Researcher: The target is an integrase from an Acidobacteriota bacterium, possibly just one domain: MKERKSVPRKEKLSKELLRLKKKTSWSWERVCHEFHRVMGHEGPSDTTLFRYAKGKGKRPNVVIERYVREAIRKITVELSEKQKRKA

The starting binder is a 69-residue minibinder: SPEGEPMTLEEVENAIRQVRAEIRSDRRRLARAPRGRVAARRSLRNQLAFLRSALADLLRQRRRLRRAQ

This is the structural model for those sequences.
């Protein structure tokens, strides 16, 4: 019951999505495609990602939220590894 | 990363309700989408496939949690 105390704060999903989009300069269609690639299966549509990035008060369901956060994590690791190689 | 944190039975049941509601909403959107909007309809079908698969996983989780009680 108290598992949430160990990880109390998460950044809003809208902020994570916007940061990724700004860092990569990808279209939402490309973001959606890259998410499917790193996750290995279908996920939220680009329209859904756009709506969540706008943060219009709608909270994503936990399934979409977990998918998106994991996809961003995997892409961030890939980008970080790419950057290390260029050093 | 805490994304894989175990969910409580209450959280799983809430997730099932939310996913079912989203499936119903997406099905209505697909039924109303113009047939000429091929890419938009495909994207919506792909999202439905994702949600249906996630629902199956949630139902398995609920069964396991109920047995553990």
């Amino acid at each position: 019951m108290k598992e949430r105390k160990s990880v109390p704060r998460k950044e809003k999903l809208s902020k994570e999505l916007l940061r990724l989009k700004k860092k990569t300069s990808w279209s939402w269609e490309r973001v959606c495609h890259e998410f499917h690639r790193v996750m290995g299966h279908e996920g939220p549509s680009d329209t859904t990602l756009f709506r969540y990035a706008k943060g219009k008060g709608k909270r994503p369901n936990v399934v979409i939220e977990r998918y998106v956060r994991e996809a961003i994590r995997k892409i961030t690791v890939e980008l970080s590894e790419k950057q290390k190689r260029k050093a | 990363s805490p994304e894989g944190e175990p969910m409580t039975l209450e959280e799983v049941e809430n997730a099932i309700r939310q996913v079912r509601a989203e499936i119903r909403s997406d099905r209505r959107r697909l039924a109303r989408a113009p047939r000429g909007r091929v890419a938009a309809r495909r994207s919506l079908r792909n999202q439905l496939a994702f949600l249906r698969s996630a629902l199956a996983d949630l139902l398995r989780q609920r069964r396991r949690l109920r047995r553990a009680q």

Where do they meet?

Modeller: The binder's opening loop meets target R66, and its first helix lies against target N61 and V63. Its second helix covers the target's H41 to S45 loop and the helical residues T48, V63, I64 and Y67. All structures and binding effects here are computed, with nothing measured.

Researcher: Each step edits the best design so far, beginning with A15K/R29I/F50Y/A54T. Binder A15 grazes target V62, R29 is near target R51, F50 nestles among target H41 to P44, V63, I64 and Y67, and A54 meets target V63. Summarise the consequence.

Modeller: Greatly reduced predicted binding, with no reliable pose. Added polar groups may suit that largely nonpolar patch poorly, but no swap is isolated.

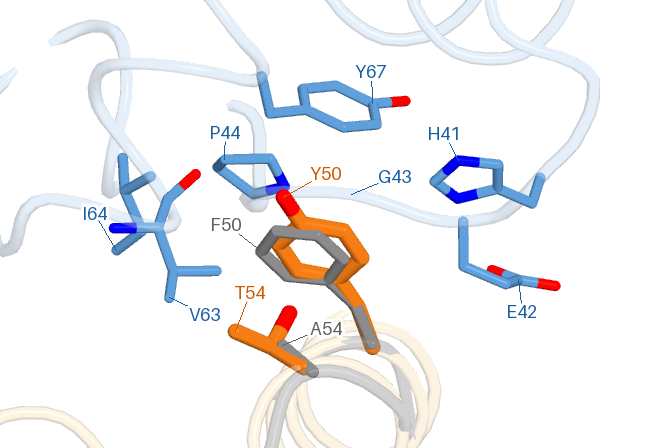
F50Y and A54T overlaid on the earlier pose near target P44, V63 and Y67, with old side chains gray, new ones orange and target residues blue. In every panel, a dashed line is a polar contact in that particular model; the text goes by what most predictions agree on, which may be fewer bonds.

Researcher: Next is E3Q/E5K/S43V/N46D. Binder E3 and E5 make backbone hydrogen bonds to target R66, S43 brushes target S45 and D46, and N46 rests on target E42. The effect, briefly?

Modeller: A steep predicted decline, without a dependable pose. Lysine near target R66 and aspartate near target E42 could both be repelled.

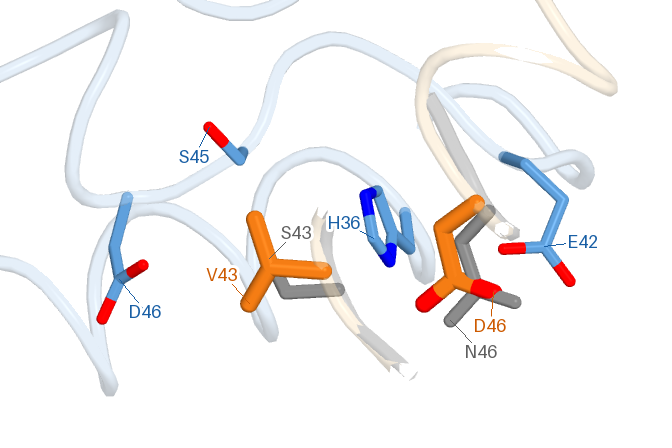
N46D and S43V overlaid on the earlier pose, near target E42, S45 and D46.

Researcher: Binder M7 leans on target R66, and F50 occupies its patch. How would M7Y/F50H change the interaction?

Modeller: It would weaken it greatly, the prediction says. The binder sits differently, with Y7 on target V63 and H50 on target R51 and Y52. Histidine may be too polar to hold phenylalanine's place.

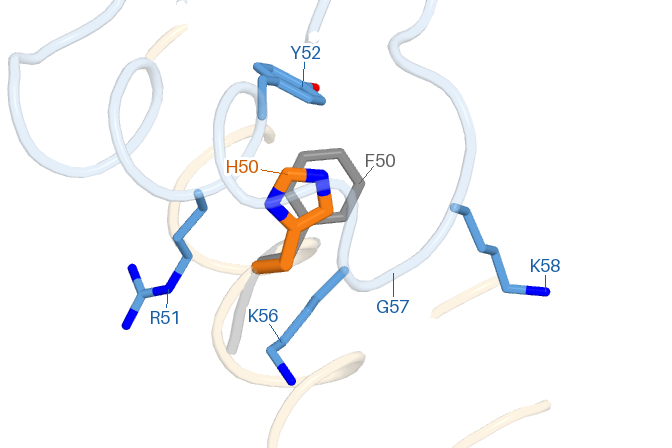
F50H near target R51 and Y52, with the old binder overlaid on the new pose.

Researcher: Binder P2 has no lasting contact, Q18 lies against target N61, S43 skims target S45 and D46, and L51 grazes target N61 and I64. What would you expect from P2I/Q18F/S43T/L51N?

Modeller: Expect much weaker binding, with no trustworthy pose. Losing the nonpolar L51 or the polar Q18 might matter, though these swaps can't be separated.

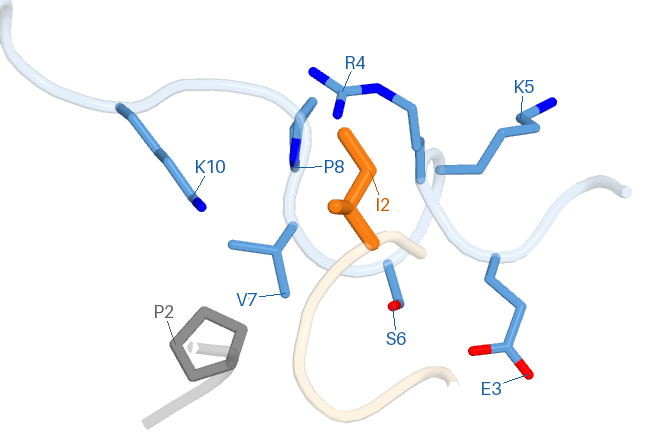
P2I overlaid on the earlier pose, near target residues E3 to P8.

Researcher: Binder E5 bonds through its backbone to target R66, and A15 brushes target V62. Could E5Y/A15G give a tighter hold?

Modeller: No, a looser hold is predicted. Both contacts persist, and binder M7 and L58 gain contacts with target V62 and V63 respectively, so contacts don't explain it. Glycine may destabilise the helix.

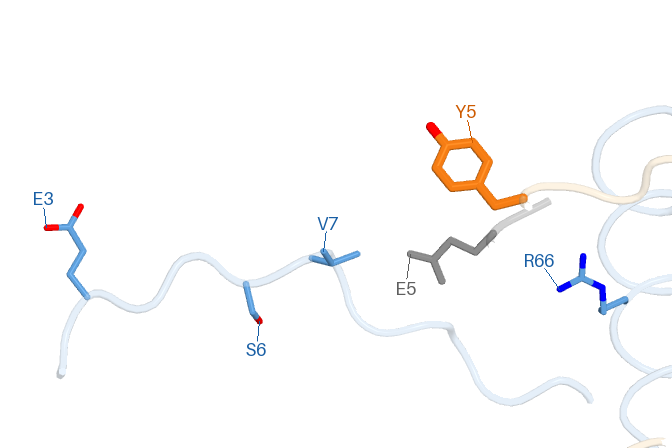
E5Y with target V7 and R66.

Researcher: Binder L51 only just reaches target N61 and I64. Does L51R reduce binding?

Modeller: Yes, sharply in the prediction, and no convincing pose emerges. A long, charged side chain probably fits badly beside the nonpolar target I64. The starting design stays.

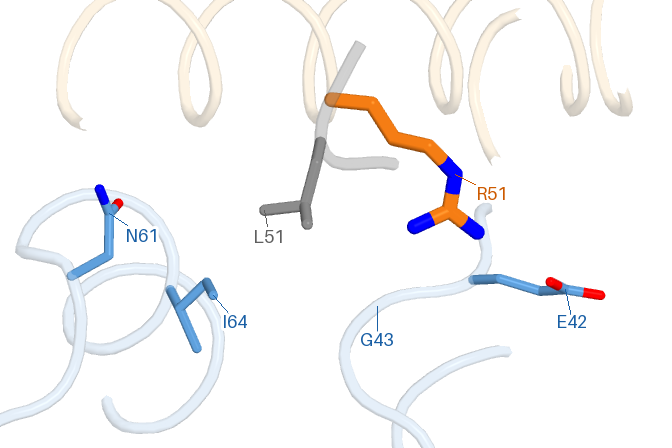
L51R with target N61 and I64.

Researcher: Binder N14, in the first helix, has no regular partner. Summarise the consequence of N14F.

Modeller: Enhanced predicted binding, so it is carried forward. F14 lies against target R59, where an aromatic ring can suit arginine's flat, charged end. Binder Q18 gains hydrogen bonds to the backbone of target P60 and V62, and binder E22 forms a salt bridge with target R51.

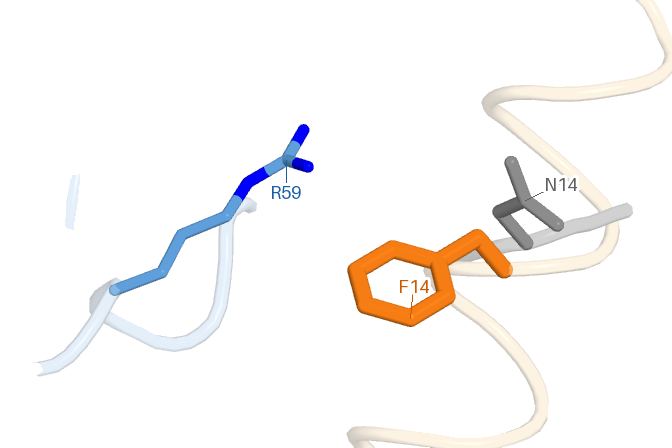
N14F with target R59.

Researcher: Binder S43 lightly touches target S45 and D46. Describe S43D.

Modeller: Decline, as modelled. The new aspartate sits close to target D46, and the two negative charges probably repel.

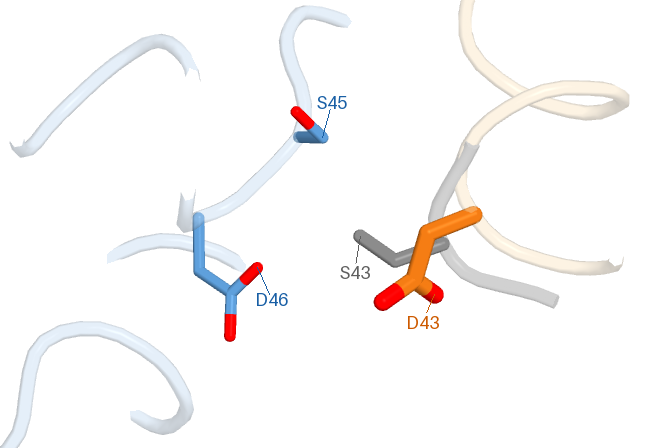
S43D with target S45 and D46.

Researcher: Binder E3 now has no consistent contact, and S43 still borders target D46. How would E3Y/S43D change things?

Modeller: It is predicted to weaken binding. Y3 settles against target M39, R66, Y67 and E70 and hydrogen-bonds to target H41. But binder D43 again faces target D46, which may outweigh those contacts.

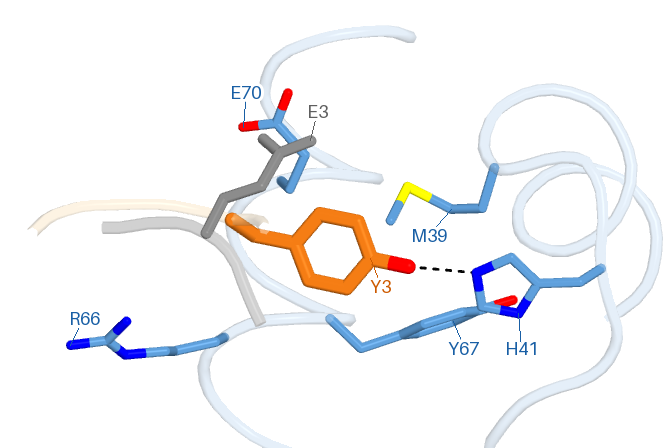
E3Y with target M39, H41, R66, Y67 and E70.

Researcher: What would you expect from E3Y/V19T? Binder E3 lacks a partner, and V19 rests on target V63.

Modeller: Expect stronger binding, probably, and both swaps are kept. Y3 makes the same contacts plus a backbone hydrogen bond to target R66. T19 hydrogen-bonds to target N61, and binder F50 gains contact with target I64. Tyrosine's ring and hydroxyl seem suited to this mixed surface, though neither swap appears alone.

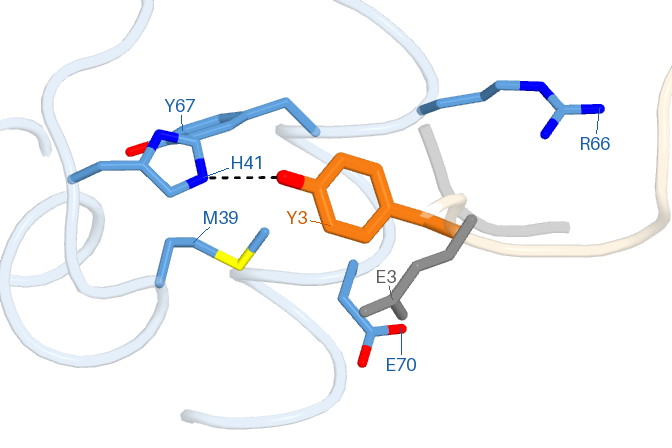
E3Y beside target M39, H41, R66, Y67 and E70.

Researcher: Binder E5 keeps its backbone bond to target R66, and A15 skims target V62. Could E5K/A15E tighten the hold?

Modeller: No, the modelled hold is far looser, with no credible pose. Lysine may repel target R66, or glutamate may crowd target V62.

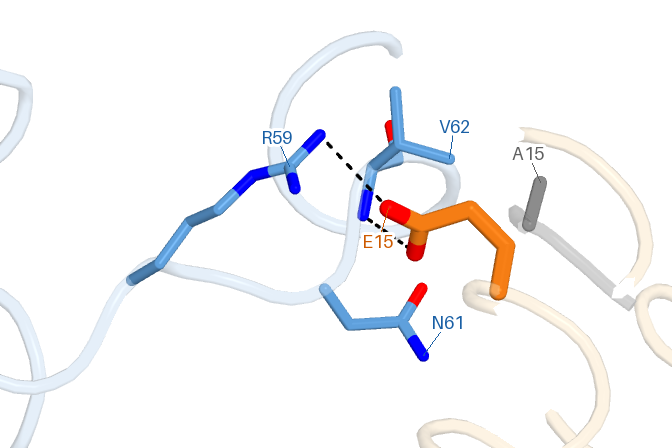
A15E with target R59, N61 and V62.

Researcher: Binder N46 lies against target E42. Does N46Q reduce binding?

Modeller: Yes, the prediction says so. The longer Q46 still lies against target E42, so the contacts offer no explanation.

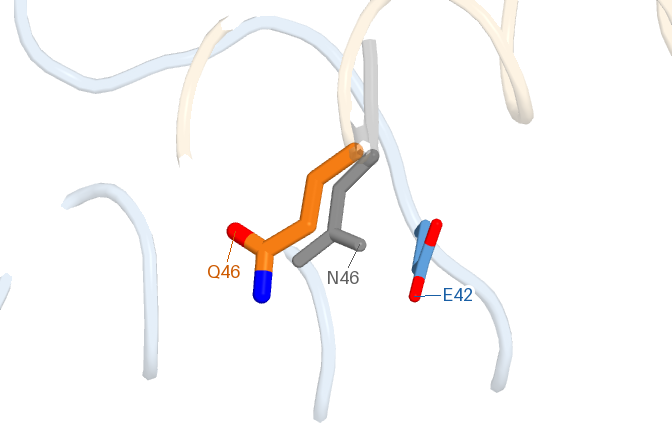
N46Q with target E42.

Researcher: Now E5M/E22D/N46D/Q47E. Binder E5 bonds to target R66, E22 touches target I64, and N46 touches target E42. Q47 rests on target P44 and hydrogen-bonds to target S45 and T48. Summarise the consequence.

Modeller: Greatly reduced predicted binding, in a shifted pose. E47 bonds to target T48 and R51, and D22 to target N61, but M5 and binder D46 make only glancing contact. Binder Y3 loses target M39 and its hydrogen bonds to target H41 and R66, which may cost more than the new contacts return.

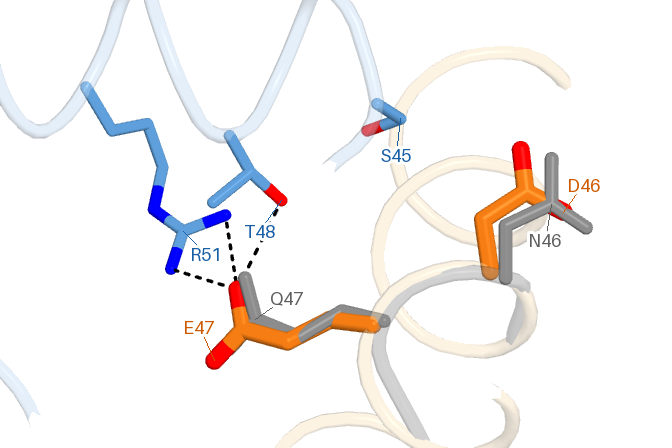
Q47E and N46D near target S45, T48 and R51, with the old binder overlaid on the new pose.

Researcher: Binder P6 grazes target R66, S43 grazes target S45 and D46, and A54 and L58 lie on target V63. Describe P6D/S43V/A54P/L58H briefly.

Modeller: A large predicted decline. V43 meets target S45 and P54 stays on target V63, but D6 has no stable contact and H58 only brushes target V62 and V63. Binder Y3 again loses target M39 and both hydrogen bonds. Proline may distort the second helix.

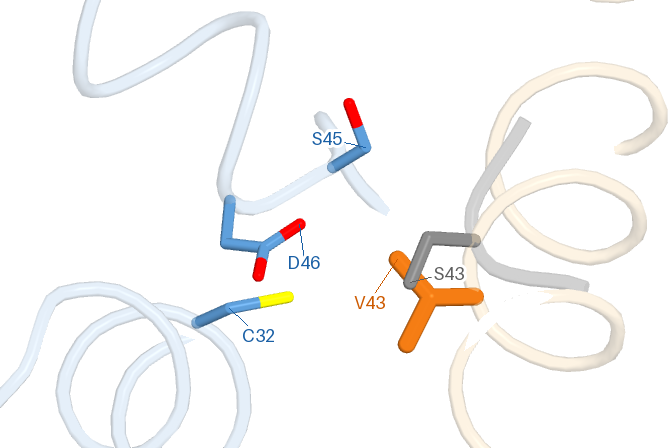
S43V with target S45 and D46.

Researcher: Binder Q47 rests on target P44 and hydrogen-bonds to target S45 and T48. How would Q47D change the interaction?

Modeller: It likely wouldn't change the predicted binding, and it isn't kept. Aspartate preserves those hydrogen bonds. Binder E22, S43 and N46 gain bonds to target N61, T47 and G43 respectively, while N46 loses target E42 and F50 loses target H41 and E42. Gains and losses may cancel.

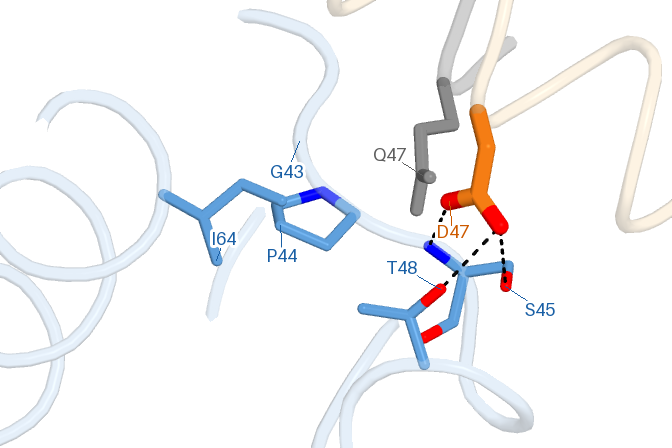
Q47D with target P44, S45 and T48.

Researcher: Binder Q18 touches target N61 and bonds to the backbone of target P60 and V62, while A54 meets target V63. What would you expect from Q18V/A54I?

Modeller: Expect far weaker binding, with no reliable pose. Valine's side chain cannot make those hydrogen bonds, and isoleucine may crowd target V63. Either could be responsible.

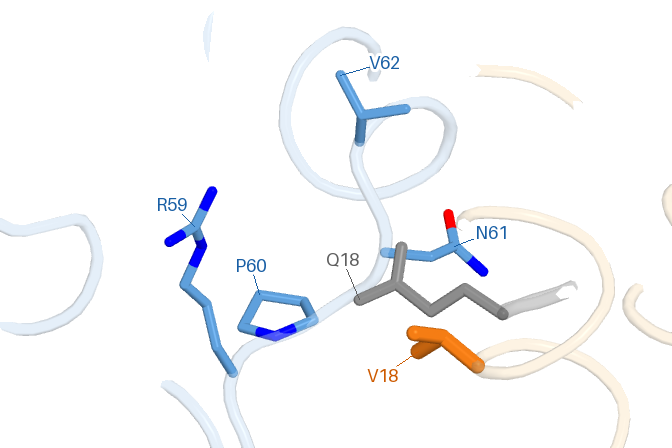
Q18V with target R59 to V62.

Researcher: Binder P2 has no stable partner, R29 sits near the similarly charged target R51, N46 touches target E42, and Q47 bonds to target S45 and T48. Could P2L/R29E/N46Q/Q47D give a tighter hold?

Modeller: Yes, a tighter hold is predicted, and all four are kept. L2 covers target V63 and makes a backbone bond to target R66. E29 has no steady partner but removes the like-charge pairing. Q46 spreads over target E42, P44 and S45 and bonds to the backbone of target G43 and P44, while D47 keeps the existing bonds. Neither N46Q nor Q47D helps alone, so they may cooperate, or the other swaps may supply the gain.

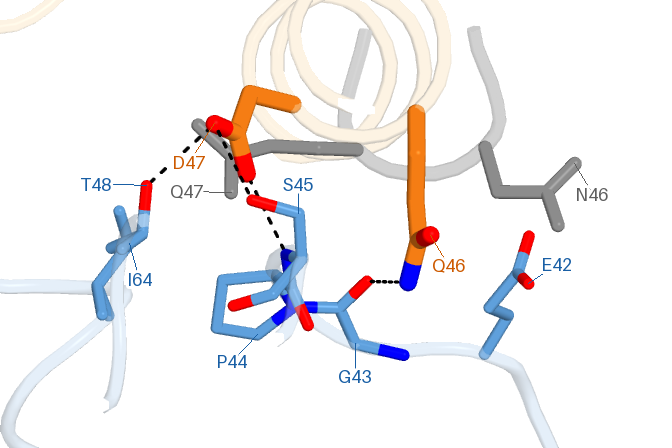
Q47D and N46Q with target E42 to S45 and T48.

Researcher: Binder F50 now sits among target G43, P44, V63, I64 and Y67. Does F50D reduce binding?

Modeller: Yes, drastically in the prediction, leaving no dependable pose. A small, charged side chain probably can't replace a ring on this nonpolar patch.

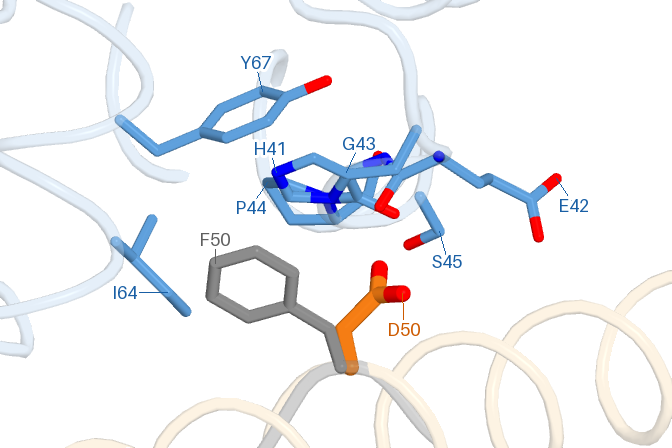
F50D overlaid on the earlier pose, near target P44, I64 and Y67.

Researcher: Which design is best overall?

Modeller: The one carrying P2L/E3Y/N14F/V19T/R29E/N46Q/Q47D, predicted to bind far better than the start, with a confidently modelled interface: SLYGEPMTLEEVEFAIRQTRAEIRSDRRELARAPRGRVAARRSLRQDLAFLRSALADLLRQRRRLRRAQ

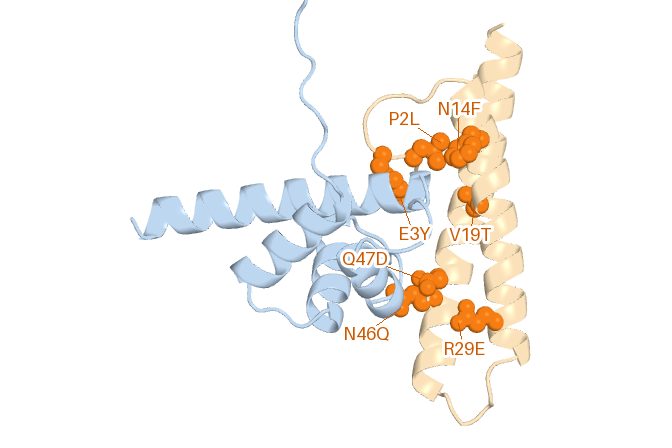
The whole final complex, with the target pale blue, the binder pale orange and side chains that differ from the start as orange spheres.

Researcher: What does this target want from a binder?

Modeller: The predictions favor nonpolar cover around target V63 and I64, centred on binder F50 and supported by L2, L51, A54 and L58. They favor aromatic rings on either side: binder F14 against target R59, and binder Y3 among target M39, H41, R66 and Y67. Polar side chains complete the interface, with binder Q18 and T19 bonding to the target's P60 to V62 stretch, and binder S43, Q46 and D47 to its G43 to T48 stretch.

They disfavor aspartate at binder position 50, arginine at 51, and aspartate at 43 beside target D46. Lysine at binder position 5 and larger residues at 15 or 54 also look risky, though that evidence comes only from combined swaps.